Researcher: The target is a putative bacterial 4-hydroxy-4-methyl-2-oxoglutarate aldolase. The site spans helices near both ends of its chain and neighbouring loops.

Target sequence: MVARLSYEQLSALRRIDSPTISNAIETFNVRPRVAGYVGYDIRCMFPDLPPTLGYAVTCTVDSTTEGREGIGFNKLYELLKDAPKPAIVVMQDVGPDRVRSCHAGEVMATTMKHLGAVGILTDGGLRDAREVHAMGGFQFFCAGLVVSHGNPICVSVGDEVTISGMRVRCGDLLHGDINGVVHIPDECADKVAEAAYRIWAREEETMRQIAGSQISFSGSEIKH

Starting minibinder: MASFRELFKKYGSRVRNPEEYEKYVSDEADELFALLVSGTITDEQLARFYRILAEFDAEFDIY

Here is the predicted structure of the unmutated complex.
Amino acid sequence: MVARLSYEQLSALRRIDSPTISNAIETFNVRPRVAGYVGYDIRCMFPDLPPTLGYAVTCTVDSTTEGREGIGFNKLYELLKDAPKPAIVVMQDVGPDRVRSCHAGEVMATTMKHLGAVGILTDGGLRDAREVHAMGGFQFFCAGLVVSHGNPICVSVGDEVTISGMRVRCGDLLHGDINGVVHIPDECADKVAEAAYRIWAREEETMRQIAGSQISFSGSEIKH
Amino acid sequence: MASFRELFKKYGSRVRNPEEYEKYVSDEADELFALLVSGTITDEQLARFYRILAEFDAEFDIY
């Protein structure tokens, strides 16, 4: 579990886009560059909201099996209640038909929000996007929207999950926006915002140089 | 060198509307940011910079 960042540190991270967070993490060389983010099939459904930042609470779920018995969603809510806040509920689909799955709608999202969650991340489907968007302060990261909840069950809670190539444990700090979701590793979490702000300054300098350059097809090179 | 308020407007995330926050981005925030970029910011100054940013969140109920 990540040592909990201060309110001020979390606030600083929320002001930075997820791609810049990802770039900042890379400067610490704590994992392969192709690790720790979700694939492009995970969509941010409310892109007008600010970046979403929270500590993961994990579960596995199935909504496309008839008659399967689970452990109940109350176990998930119990885990969420006691988890570090703000939280992101991370739901890995383990059913037979992920593209037709739906793991939460308005009732579940409202419950999760009252328990301190700021969003859901799933490799399956969700529903009631309009209603959840209208709540404010709660993001959907999912593979798509699906009209029917099917036969929703919670299979397990608290275990490591994988969402579109990103491994997630309870307590992992996640950062997300319109570009997707990235995991902020414990090893650098307290230094990522500072690094990201330096990246902004560096990128602005590069963009200024590009804008001032006269690009020539005779071989001139833009310095970086 | 671009100021923090300029960079926030251009590269900052969609923290609602950066122009609505302009009155809360102070000369102090710009000075602390310059120290951050130059690599001369102390731990105390960095904590102060983050505290200034956190006051935005409390003011606008972002989280």

Modeller: The binder's first, third and fourth helices meet the target around its aromatic Tyr197 and Trp200 and charged Arg15 and Glu204. All structures and binding effects here are computed, and none has been checked by experiment.

Researcher: We compare each step with the working design, the best so far. What does the binder swap Ile62Gln do?

Modeller: Ile62 sits in a loop against target Pro50. The variant ranks about the same, so the swap is not kept. Glutamine finds no lasting partner, which suggests that the original contact contributes little.

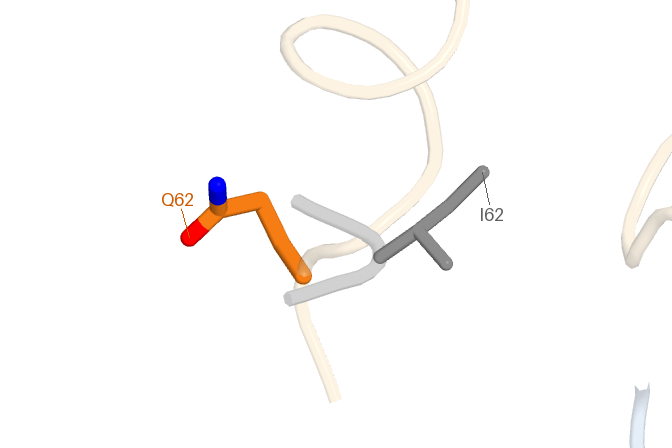
Ile62Gln, with the old side chain gray and the new one orange; target residues, otherwise blue, are too distant to appear. These views use one predicted model apiece and draw its polar contacts as dashes; the text follows the consensus of the predictions, so the two can differ.

Researcher: What about Leu36Ile, in the third helix?

Modeller: Leu36 rests against target Glu194, Tyr197 and Arg198, with a backbone hydrogen bond to Arg198. Predicted binding is essentially unchanged, and leucine stays. Isoleucine retains only the hydrogen bond, but a similarly sized aliphatic residue seems acceptable.

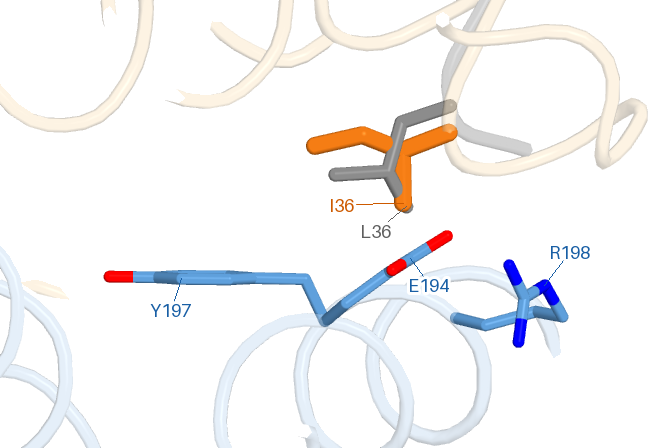
Leu36Ile beside target Glu194, Tyr197 and Arg198.

Researcher: And Ser13Trp?

Modeller: Ser13 is a loop residue with no persistent target contact. The swap is expected to leave affinity much as it is, and is not adopted. Tryptophan finds no stable contact either, so its large ring apparently goes unused.

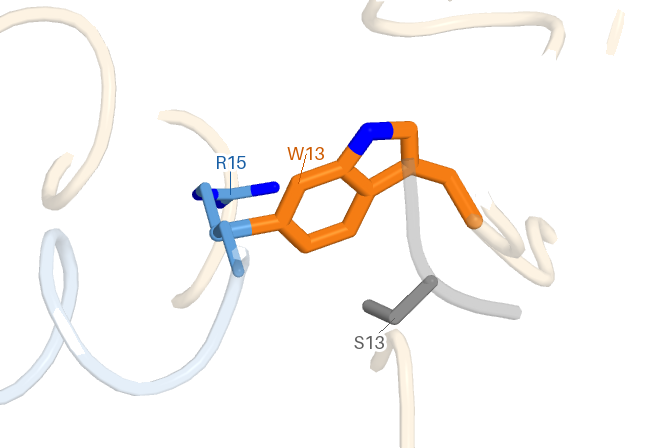
Ser13Trp with target Arg15.

Researcher: How do Ala2His, Tyr11Lys and Phe49Pro fare together?

Modeller: Ala2, near the binder's tip, grazes target Glu204. Tyr11, in the first helix, lies against target Trp200, Glu203 and Glu204, hydrogen-bonding to the last. Phe49, in the fourth, meets target Tyr197. The combination ranks worse and is dropped. The binder cannot be placed reliably, so its new contacts are unknown. Losing aromatic packing or putting proline in a helix could each be responsible.

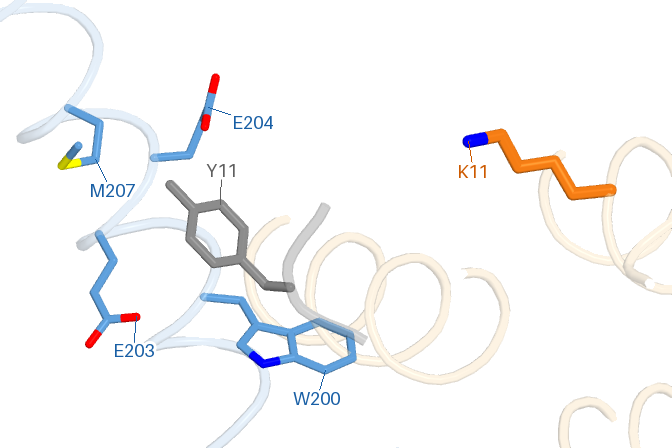
Tyr11Lys overlaid on the earlier pose, with target Trp200, Glu203, Glu204 and Met207.

Researcher: What happens with Val37Gln?

Modeller: Val37, in the third helix, just brushes target Arg198 and Ala201. The swap is predicted to weaken binding, so valine remains. No dependable bound arrangement emerges, though a longer, polar side chain may fit poorly beside the target helix.

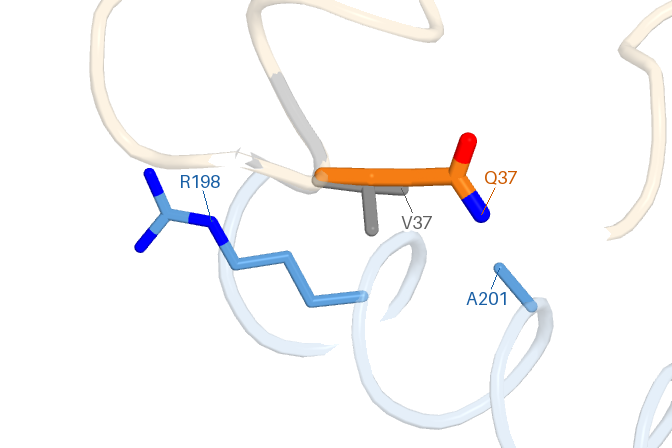
Val37Gln near target Arg198 and Ala201.

Researcher: And Leu36Tyr, next door?

Modeller: Leu36 still contacts target Glu194, Tyr197 and Arg198. This variant is predicted to bind worse and is set aside. Its placement is uncertain, but since isoleucine is tolerated, the tyrosine ring may simply be too bulky.

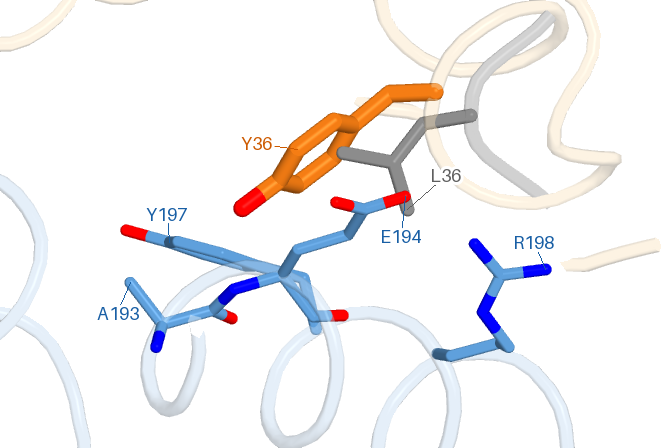
Leu36Tyr with target Ala193, Glu194, Tyr197 and Arg198.

Researcher: What if Ser13Tyr, Leu36Ile and Phe56Ile come in one step?

Modeller: Ser13 has no regular partner, Leu36 has the contacts just described, and Phe56, in the fourth helix, leans on target Arg15. The combination is predicted to bind better and becomes the working design. Ile36 now lies against target Tyr197, while Tyr13 and Ile56 make no lasting contact. That does not explain the gain, and no single swap can take credit, particularly as Leu36Ile alone is neutral.

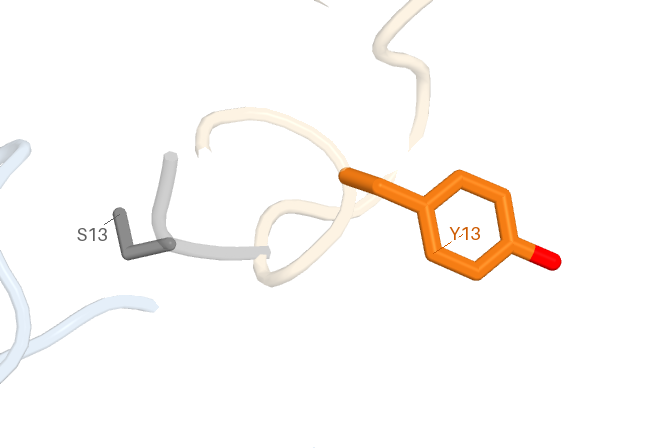
Ser13Tyr, with no target residue near enough to draw.

Researcher: From there, what does Ile36Val do?

Modeller: Ile36 touches target Tyr197. Shortening it is expected to reduce affinity, so isoleucine stays. Valine makes a backbone hydrogen bond to target Arg198 but loses the ring contact, and binder Tyr63 leaves target Pro50. Valine may be too small here and tyrosine too large, with leucine and isoleucine fitting between them.

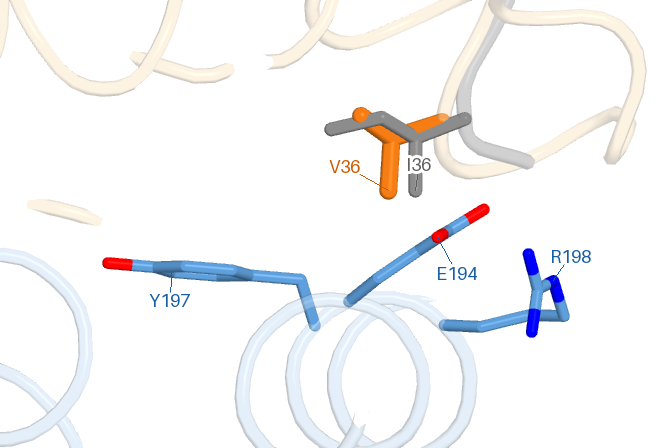
Ile36Val alongside target Glu194, Tyr197 and Arg198.

Researcher: How about Glu6Arg, Phe33Ile and Ile62Phe?

Modeller: Glu6, in the first helix, skims target Arg208. Phe33, in the third, covers target Tyr197 and Ala201, while Ile62 now has no consistent partner. The set ranks worse and is discarded.

Arg6 forms a salt bridge with target Glu204 but approaches the like-charged Arg208. Ile33 only grazes target Ala201, and Phe62 reaches target Arg15 and Pro50. Repulsion and lost aromatic packing may outweigh the new contacts, though their effects cannot be separated.

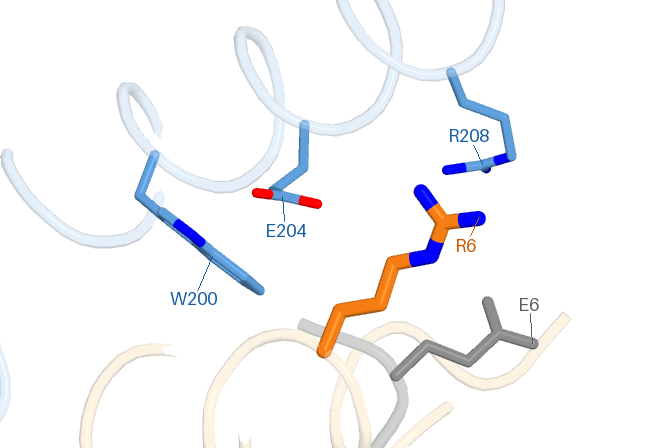
Glu6Arg with target Trp200, Glu204 and Arg208.

Researcher: And Val15Ser, Asp57Gln and Tyr63Phe?

Modeller: Binder Val15, in a loop, has no settled contact. Asp57, in the fourth helix, hydrogen-bonds to target Ser11 and forms a salt bridge with target Arg15. The terminal Tyr63 rests on target Arg14 and Pro50. Together the swaps are predicted to weaken binding, and none is kept.

Ser15 stays unengaged, Gln57 touches target Ser11 and Arg15 without those polar bonds, and Phe63 retains only target Pro50. Any of these changes might contribute.

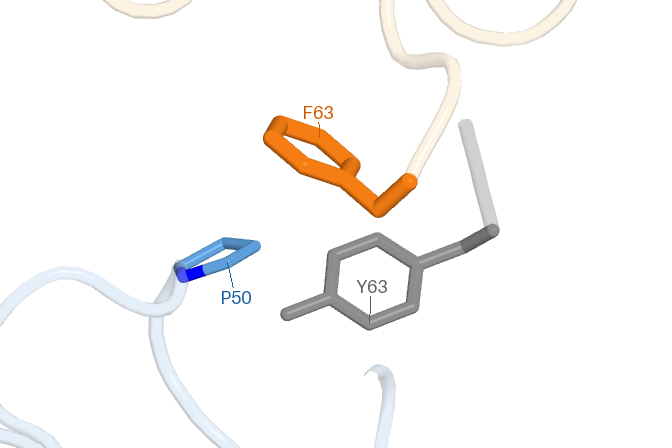
Tyr63Phe beside target Pro50.

Researcher: What does Arg14Pro do in the binder?

Modeller: This arginine occupies the loop after the first helix and has no sustained target contact. The variant ranks better and becomes the working design. Proline makes no such contact either, but the binder's Met1 gains a backbone hydrogen bond to target Arg208, its Ala2 meets target Ala201, and its Leu7 shifts from target Ala201 and Glu204 to Tyr197. Proline restricts the backbone, so it may help indirectly by setting the loop's shape.

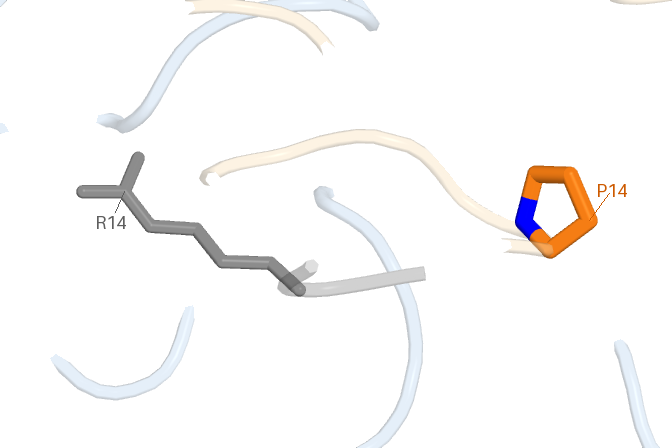
Binder Arg14Pro, with no target residue within drawing range.

Researcher: And Asp57Ala?

Modeller: Asp57 now hydrogen-bonds to target Ser11 and forms salt bridges with target Arg14 and Arg15. The swap is expected to enhance affinity greatly, and it joins the working design.

Alanine has no persistent contact itself. Elsewhere, binder Tyr13 reaches target Asp48, binder Tyr11 trades target Ile16 and Asp17 for Arg15, and binder Met1 adds a backbone hydrogen bond to target Glu205. Perhaps aspartate's bonds do not repay the cost of shedding water, while small, helix-favoring alanine lets the binder settle. The earlier glutamine is still large and polar, though its own effect is unknown.

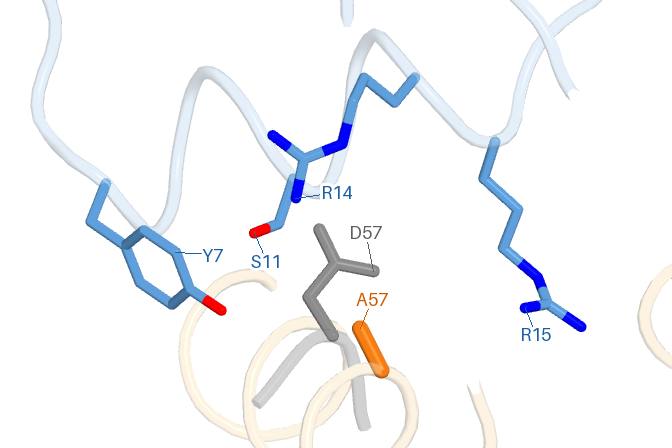
Asp57Ala with target Tyr7, Ser11, Arg14 and Arg15.

Researcher: What happens with Tyr11Arg?

Modeller: Tyr11 lies against target Arg15. The variant is predicted to bind worse, so tyrosine stays. Arg11 only brushes target Trp200, and binder Tyr13 loses target Asp48. A neutral ring probably suits this arginine-bearing surface more than another positive charge does, which also fits the step containing Tyr11Lys.

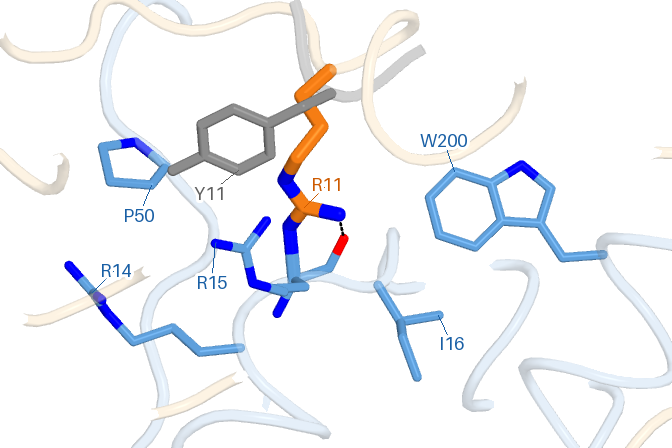
Tyr11Arg among target Arg14, Arg15, Ile16, Pro50 and Trp200.

Researcher: And Tyr13Phe?

Modeller: Tyr13 now lies along the target loop of Asp48, Leu49, Pro50 and Pro51. The swap ranks worse and is not retained. Phenylalanine touches the same residues, so the contacts offer no explanation. The hydroxyl may suit this partly polar edge.

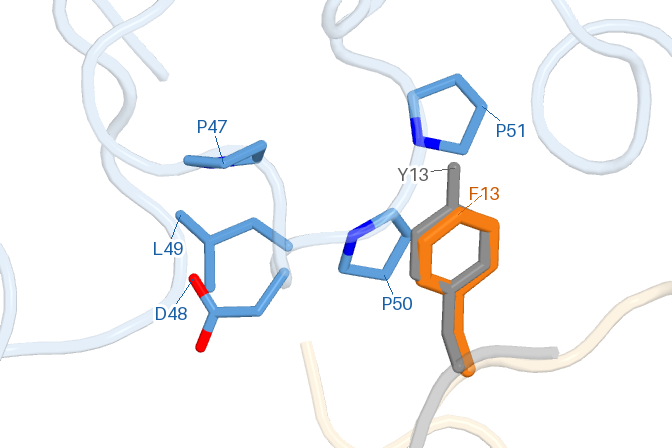
Tyr13Phe with the target loop from Pro47 to Pro51.

Researcher: How does Ala58Lys fare?

Modeller: Ala58, in the fourth helix, has no regular target partner. Lysine is predicted to weaken binding substantially, so alanine remains. Lys58 reaches target Tyr7, but the binder's Met1 and Ala2 lose their contacts with target Glu205 and Ala201, and its Tyr11 moves from target Arg15 to Trp200. The long, charged side chain may push the binder into a less favorable position.

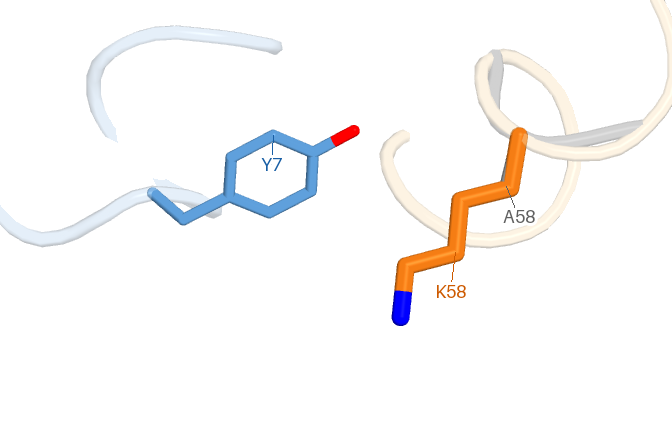
Ala58Lys beside target Tyr7.

Researcher: What about Tyr13Arg?

Modeller: Tyr13 again starts against target Asp48 through Pro51. This swap is expected to reduce affinity sharply and is rejected. Arginine keeps target Pro50 and hydrogen-bonds to the backbone of target Arg14, but gives up the rest of the loop and sits near target Arg15. Lost packing and charge repulsion are plausible causes.

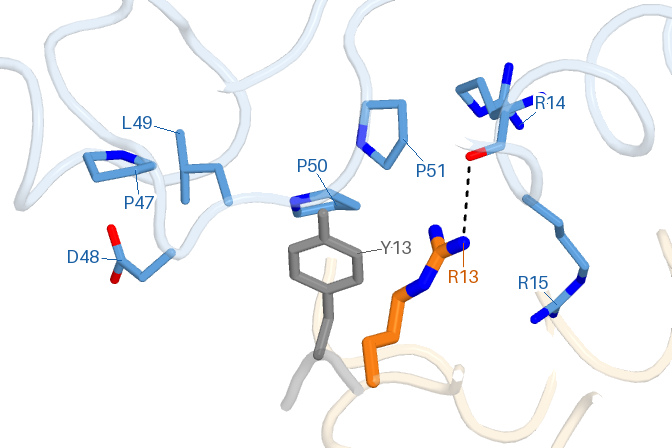
Tyr13Arg with target Arg14, Arg15 and Pro47 through Pro51.

Researcher: And Asp30Glu?

Modeller: Asp30, in the third helix, makes no lasting target contact. The variant ranks far worse, so aspartate stays. Glutamate is equally unengaged, while binder Val37 gains contact with target Ala201 and binder Asp61 pairs with target Arg15. These contacts do not account for so large a drop.

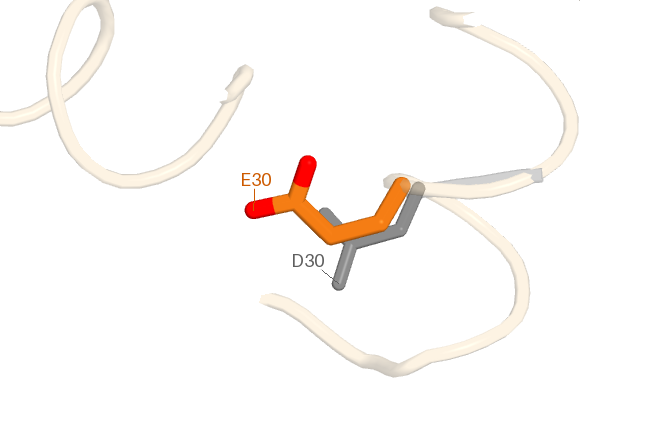
Asp30Glu, with no target residue close enough to show.

Researcher: Which design comes out best overall?

Modeller: The one carrying Ser13Tyr, Arg14Pro, Leu36Ile, Phe56Ile and Asp57Ala. It is predicted to bind far better than the start, with a confidently modelled interface.

Its sequence: MASFRELFKKYGYPVRNPEEYEKYVSDEADELFALIVSGTITDEQLARFYRILAEIAAEFDIY

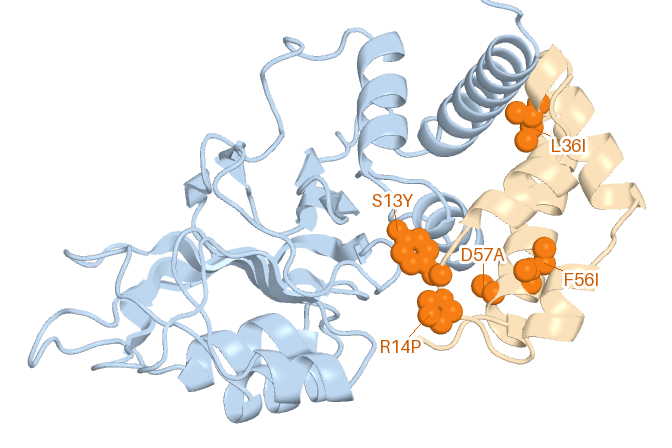
The final complex, with the target pale blue, the binder pale orange and side chains that differ from the start as orange spheres.

Researcher: What does this target want from a binder?

Modeller: The predictions favor a largely hydrophobic face against its helices. Binder Phe33, Phe49 and Leu53 surround target Tyr197, binder Leu7 meets target Trp200, and binder Tyr50 and Ala54 cover the helix around target Glu8. Binder Glu6 and Lys10 pair with target Arg208 and Glu204, respectively. Those roles come from modelled contacts rather than isolated swaps.

The swaps favor a medium aliphatic residue at binder position 36, tyrosine at 11 against target Arg15, and tyrosine at 13 along target Asp48 to Pro51. They also favor the binder's Pro14, Asp30, Ala57 and Ala58, although none holds a direct contact.

The predictions argue against positive charge at binder positions 11, 13 and 58, glutamine at 37, and valine or tyrosine at 36. They also caution against preserving every salt bridge, since removing those at position 57 brings the largest predicted gain.